The starting design was an antibody Fv modelled against small nuclear ribonucleoprotein Sm D2 from leotiomyceta. Its heavy chain (HC) lay across the target's strands, while its light chain (LC) met a helical region and the C-terminal strand. All structures and outcomes described here were computed, and none was measured.

Target: MVDAKIQELMSKPRSELTEYEVAQVEEHELTTGPLSILQTAVRSRTQVLISCRNNRKILARVKAFDRHCNMVLENAKEMWTETPRLSNGSMGRKVNKDRFISKLFLRGDSVILVLLS

Starting design: VH: DVQLQESGPSLVKPSQTLSLTCSVTGDSISNNDWSWIRKFPGNRLEYMGFVLSTGTTYYNPSLKSRISITRDTSKNQYYLDLNSVTTEDTATYYCANLLLDYWGQGTLVTVSA VL: DIVLTQSPATLSVTPGNSVSLSCRASQSIVNALHWYQQKSHESPRLLIKYASTLVSGIPSRFSGSGSGTDFTLSINSVETEDFGMYFCQQIFKIPLTFGGGTKLEIK

Folding the sequences together gives this model.
């Protein structure tokens, strides 16, 4: 059964919550949302696919994370697209880019989705 | 408002390639991740695969030798190609975003001789 | 692949009564399970995210519970508009998979 107090808090604007109440909602989000997958990924050492708000995609192993979804990633393949500006000032066709990063710190506020791969 | 619409043949013969188009309006396809799902007779759903905004694809292993998902960002369309179809591929095909909160209306494709 | 087993296959209910639909995963998926409704001749509609989070715009008579391998979708006081197919889906590991569905029909 989902905690009725938490459900009530989640129905309110964050501006109406005390600091303590915000902490309670954030703890619940860590255990029930996409952040719960991070706990499993660290324990299993499984590679994950991470989708970020800036259209970055990351394929990596999660070394560590915190309750704000900040992460230390290992052997990350970062993937994104760029739209080059043409000489006439107009936008060209999008091109796909990637790079490999042995260790990467990822801010949790940029994370949309985590999938085990 | 994002809208998706499937188009393509309603009848395909065995051994041919099934080719479907998803037309997206209300957003650029390069801003999202897109998927194909199908529903068989008997109401079984299968997540066929998806393409990330970066062009990287992930396919259901049951289909990986036969499936291709591609995009044309200039037309704001993405495509499903399924090779070597059999009657077992008869299904209603849906396009959707990866998170499955936007779905097309579905298109029935029948595979028969 | 992660197999999701839904039961019962068909559930007959009189409007006004409450029901529970089961989804069981072949391995733990923590809480990474979504629930969808599909009425005849319509596309699926997302109802519940991550086992228990009700999607905006979905009536509060729908609720979800469970974690690990056993999940339940509950409908309190079923309305005539609720009849149709219900599917669970795991969003834990690629490839993404669906359950076999439960048909909710009028008794």

Numbering is sequential along each chain. Binder residues are marked HC or LC, and unmarked residues belong to the target.

HC D33 formed a salt bridge with K57, and HC S30 and HC N31 hydrogen-bonded to K94. HC F50, HC L52 and HC Y58 gathered around L49, while HC L99 and LC I91 rested on L113. LC F92 and LC I94 made backbone-to-backbone hydrogen bonds with L116.

## Step 1

The edits were HC S30Y, HC G55I and LC A32L. The serine had bonded to K94, the glycine had grazed N96, and the alanine had touched I37. Scoring the variant suggested poorer binding, and it was discarded. It could not be placed reliably. Three larger side chains may have crowded the interface, but their effects were inseparable.

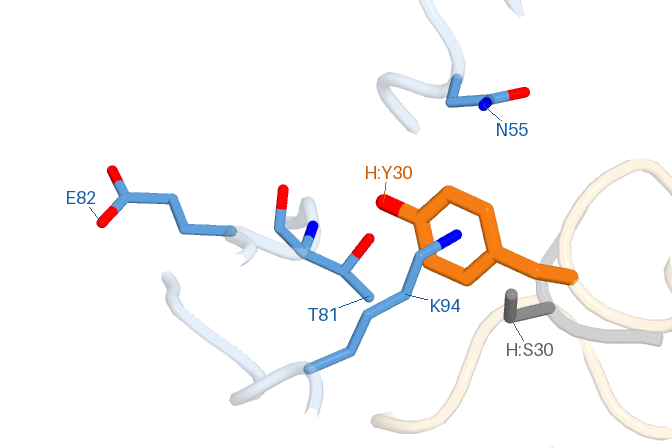
HC S30Y overlaid on the earlier pose near N55, T81 and K94, with the old side chain gray, the new one orange and target residues blue. Here and below, any dashes link polar atoms that lie close in one sampled model; the discussion ignores those that don't recur across predictions.

## Step 2

HC S53N replaced a serine that only brushed N55, K57 and T81. When placed in the working design, it shifted predicted binding favorably and was kept. The asparagine hydrogen-bonded to K57 and the N55 backbone, probably because its amide reached farther than the hydroxyl.

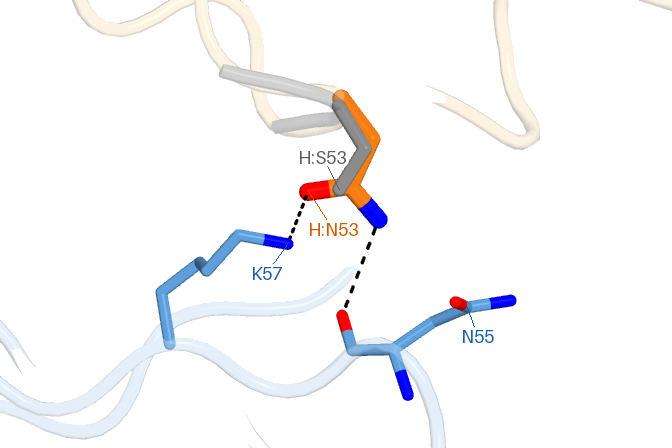
HC S53N with N55 and K57.

## Step 3

HC L98S replaced a leucine in slight contact with L113. Introduced into this binder, it was a large setback for predicted binding and was rejected. No dependable pose emerged. So marginal a contact hardly explains the loss; the leucine may have supported its own loop.

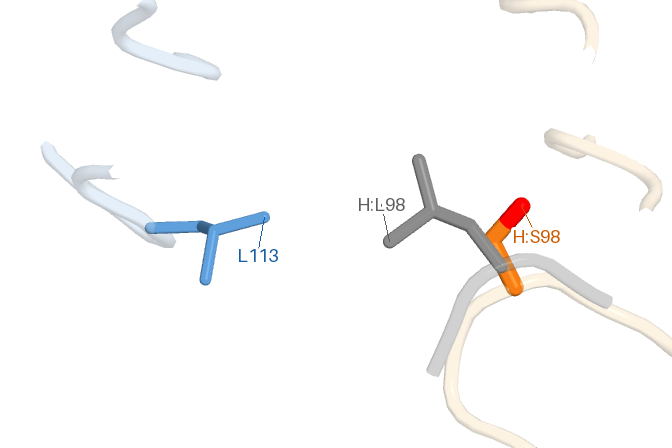
HC L98S overlaid on the earlier pose beside L113.

## Step 4

LC F92L removed a ring lying against I37, T40 and L116. It was best regarded as neutral for predicted binding and was not adopted. Leucine lost I37 and T40 but kept the packing and backbone bond with L116, which apparently sufficed.

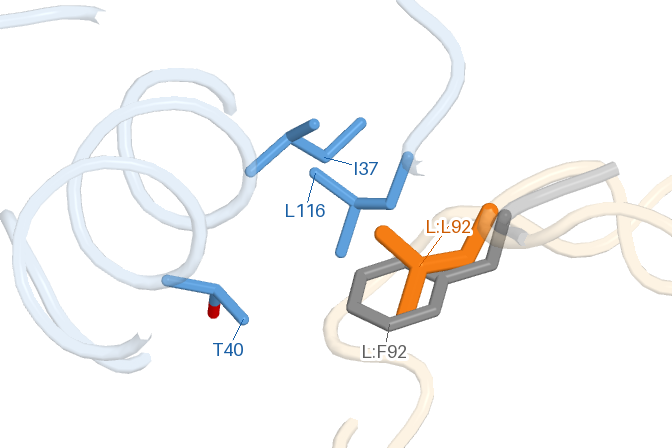
LC F92L with I37, T40 and L116.

## Step 5

HC N53T, LC Y50I and LC I94H were combined. The asparagine had bonded to N55 and K57, the tyrosine had grazed L113, and the isoleucine had contacted L115, L116 and S117. For this combination, predicted binding got much worse, and the working design stood. The pose was uncertain. Losing the amide or placing polar histidine against L115 could have contributed.

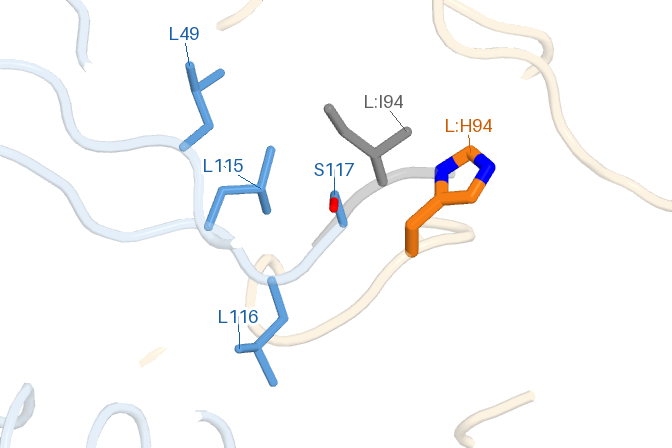
LC I94H with L49, L115, L116 and S117.

## Step 6

HC G55S, HC Y58V and HC L98V replaced residues that had brushed N96, packed against L49 and brushed L113, respectively. Predicted binding by the variant trailed far behind that of the working design, which was retained. No reliable placement was found. As in step 3, HC L98 was lost, making it a plausible but unproven cause.

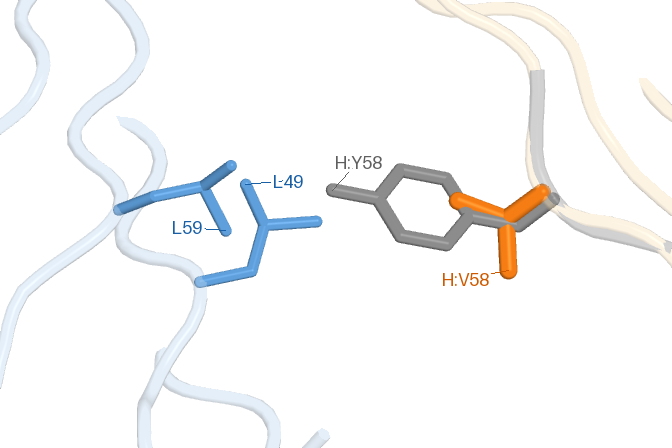
HC Y58V overlaid on the earlier pose near L49 and L59.

## Step 7

HC T54V altered a threonine that lay against M79 and W80 and bonded through its backbone to N96. Scoring the edit suggested better binding, and it was carried forward. Valine kept those contacts and added packing against K57, although HC F50 lost L49. A methyl probably suited this largely nonpolar patch better than a hydroxyl.

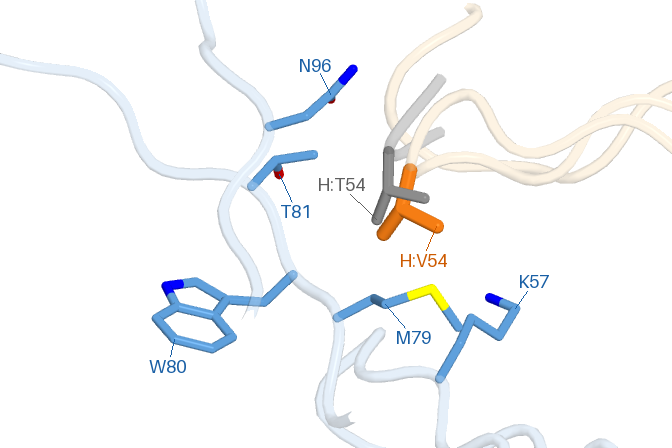
HC T54V with K57, M79, W80 and N96.

## Step 8

LC V30G and LC I91M replaced residues then resting on S36 and L115, respectively. Placed in the working design, the pair shifted predicted binding favorably, and both were kept. The glycine backbone hydrogen-bonded to S36, and methionine stayed on L115. LC S28 gained a bond to the T31 backbone, LC N31 met P34, and HC F50 regained L49. Removing the valine may have let its loop settle closer, though neither edit was tested alone.

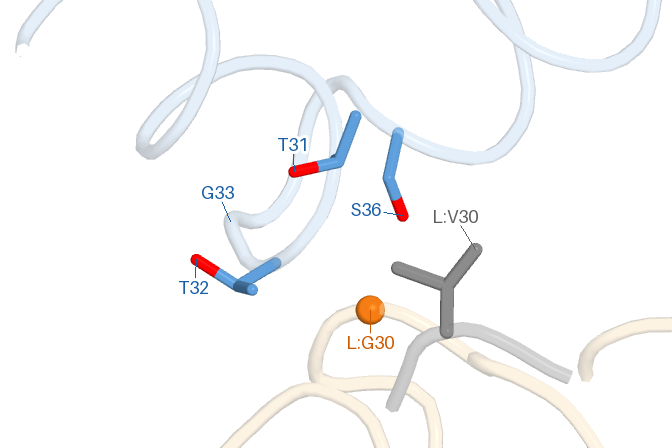
LC V30G with T31, T32, G33 and S36.

## Step 9

HC N53P and HC V54T changed the asparagine bonded to N55 and K57 and the valine against K57, M79 and W80. Introduced together, they were a setback for predicted binding and were dropped. Proline lost both hydrogen bonds, and threonine packed against N96 instead of K57. The pair probably undid the gains of steps 2 and 7.

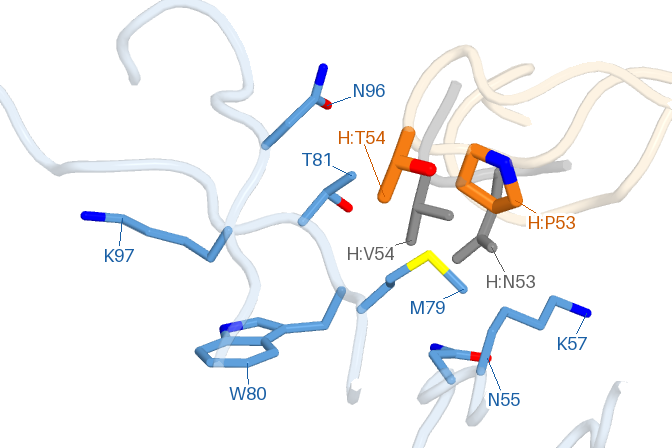
HC N53P and HC V54T with N55, K57, M79, W80 and N96.

## Step 10

The edits were HC G55T, HC Y58N and LC F92I. The glycine had grazed N96, the tyrosine had touched L49, and the phenylalanine had covered S36, I37 and L116. The set amounted to a downgrade in predicted binding and was not kept. Threonine bonded to N96, but asparagine left L49, isoleucine lost S36, and LC I94 lost S117. Reduced packing may have outweighed the new bond and added contacts at L113.

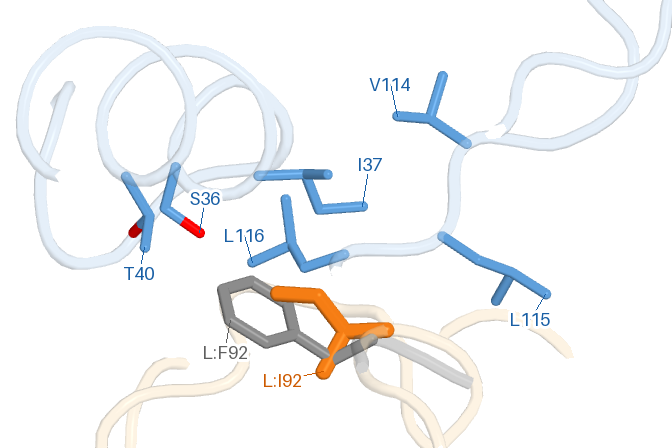
LC F92I with S36, I37, T40 and L116.

## Step 11

HC N31D and HC N32G replaced an asparagine bonded to K94 and one with no stable target partner. For this pair, predicted binding stayed about where it was, and neither edit was adopted. Aspartate formed a salt bridge with K94, while glycine remained unengaged. The cost of desolvating the charges may have offset their attraction.

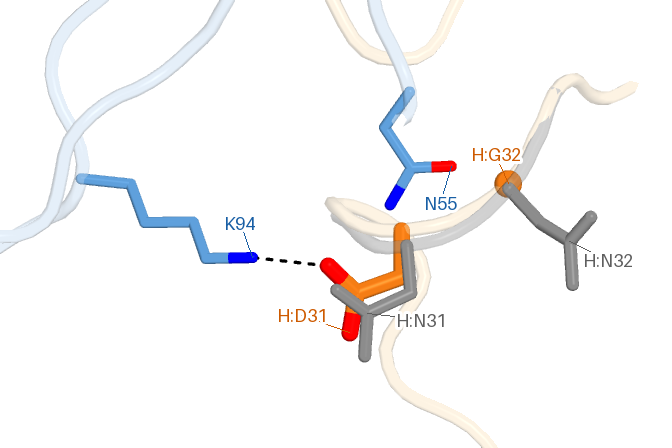
HC N31D and HC N32G with N55 and K94.

## Step 12

LC Y50F, LC F92H and LC L96F came together. The tyrosine had brushed I112 and L113, the phenylalanine had covered S36, I37 and L116, and the leucine had touched L115. Predicted binding fell far short of the working design's, and the variant was discarded. Its pose was unresolved, so added polarity near L116 and crowding at L115 remained only possible causes.

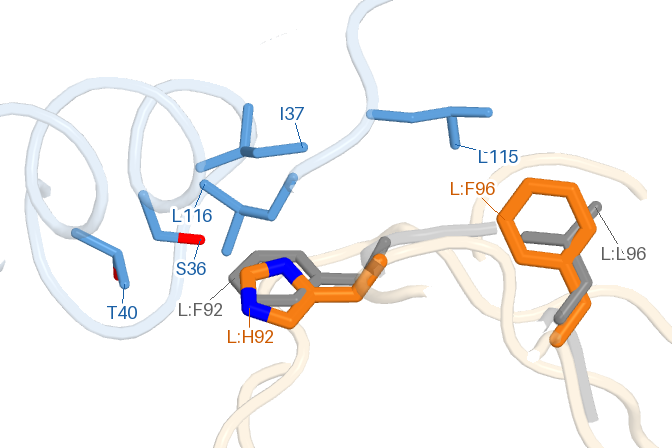
LC F92H and LC L96F overlaid on the earlier pose near I37, L115 and L116.

## Step 13

HC N31D, HC Y58N and LC A32K replaced the asparagine bonded to K94, the tyrosine on L49, and an alanine by now without a stable contact. Scoring the set suggested better binding, and all three were carried forward.

Lysine bonded to the P34 backbone and lay against I37, aspartate paired with K94, and HC L98 settled on L113. HC N58 made no lasting contact, and some LC packing at T32, S36 and S117 disappeared. Both HC edits had appeared in other combinations without benefit, so the lysine plausibly contributed, but it was not isolated.

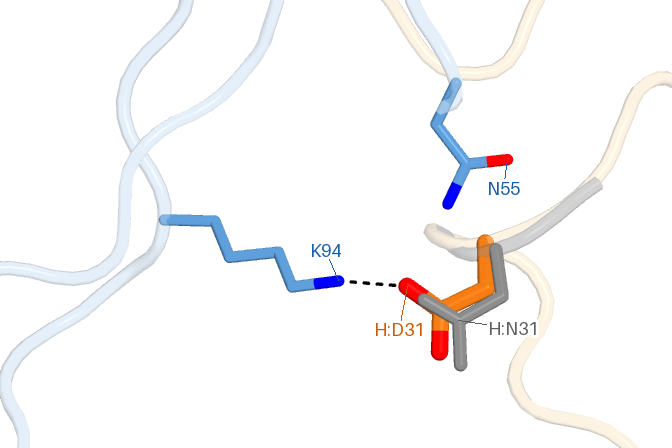
HC N31D with N55 and K94.

## Step 14

LC N31Y replaced an asparagine resting on P34. When placed in the working design, it shifted predicted binding unfavorably and was rejected. Tyrosine covered G33 and P34, but the bonds from LC K32 to P34 and LC G68 to T32 vanished, as did HC L98 packing on L113. The bulky ring probably displaced its neighbors.

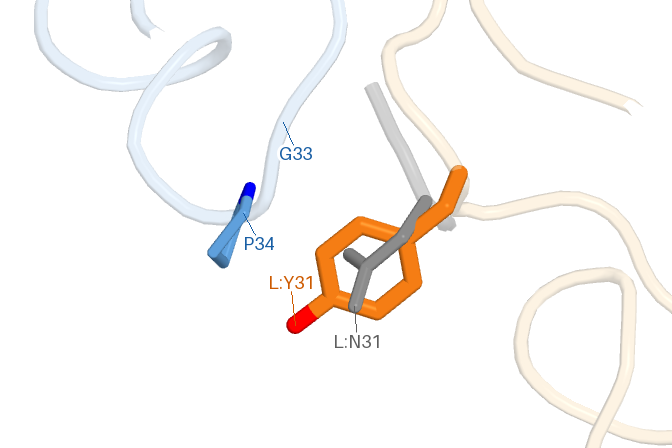
LC N31Y with G33 and P34.

## Step 15

HC D33E and LC K32S changed the aspartate paired with K57 and the lysine engaging P34 and I37. Introduced into this binder, they set predicted binding back and were dropped. Glutamate kept the salt bridge and packed against K57, which HC V54 no longer did, while serine lost both lysine contacts. Serine was probably too short, although the longer acid may also have mattered.

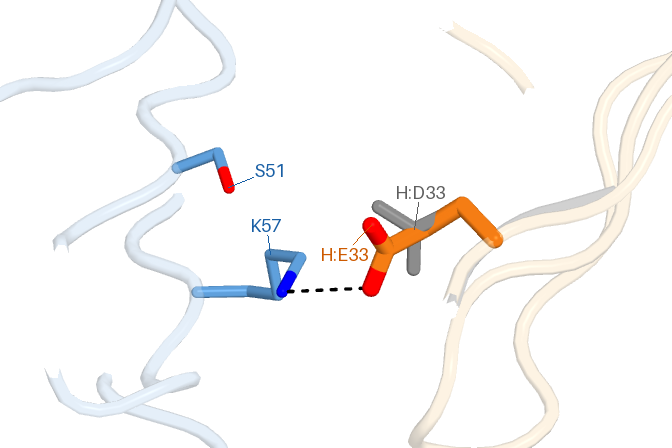
HC D33E with S51 and K57.

## Step 16

The edits were HC T56E, LC Y50V and LC F92T. The first two positions had grazed M79 and I112, respectively, and the phenylalanine had covered I37, T40 and L116. The set represented a downgrade in predicted binding and was not kept. Glutamate paired with K77 and touched M79, but valine made no stable contact, LC T92 retained only its backbone bond, and LC K32 lost its bond to P34. These losses likely outweighed the new salt bridge.

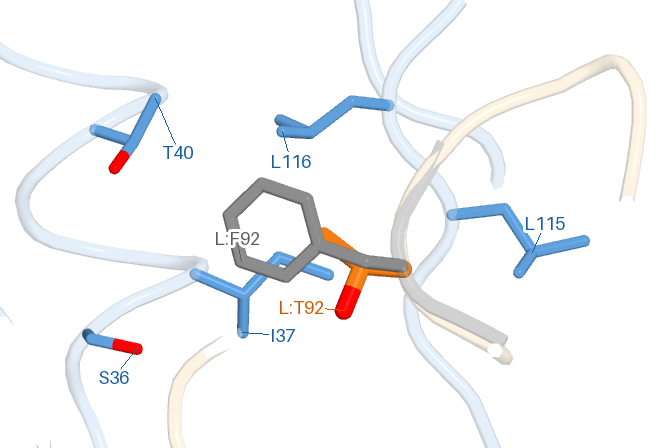
LC F92T with I37, T40 and L116.

## The resulting design

The best design came from step 13 and was predicted to bind far better than the start, with a confidently modelled interface. It carried HC N31D, HC S53N, HC T54V, HC Y58N, LC V30G, LC A32K and LC I91M.

Final design: VH: DVQLQESGPSLVKPSQTLSLTCSVTGDSISDNDWSWIRKFPGNRLEYMGFVLNVGTTNYNPSLKSRISITRDTSKNQYYLDLNSVTTEDTATYYCANLLLDYWGQGTLVTVSA VL: DIVLTQSPATLSVTPGNSVSLSCRASQSIGNKLHWYQQKSHESPRLLIKYASTLVSGIPSRFSGSGSGTDFTLSINSVETEDFGMYFCQQMFKIPLTFGGGTKLEIK

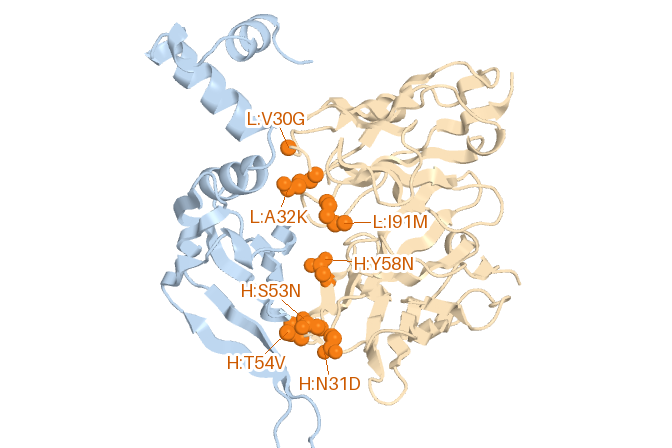
The final complex, with the target pale blue, the binder pale orange and side chains differing from the start as orange spheres.

Around K57, the predictions favored an amide at HC 53 and valine at HC 54, the two gains shown by single edits, alongside the original aspartate at HC 33. Either an amide or an acid at HC 31 suited K94. Near P34 and S36, they favored glycine at LC 30, asparagine at LC 31 and lysine at LC 32, although the glycine and lysine arrived with other edits.

Nonpolar side chains carried much of the remaining interface: HC F50 and HC L52 on L49, HC L98 and HC L99 on L113, and LC M91 and LC I94 on L115. Phenylalanine or leucine at LC 92 covered L116, whose backbone paired with LC 92 and LC 94. The predictions argued against serine at HC 98 and tyrosine at LC 31. With less certainty, because the edits were combined, they also disfavored replacing HC G55 or LC Y50, removing the HC 53 amide, and placing polar residues at LC 92 or LC 94.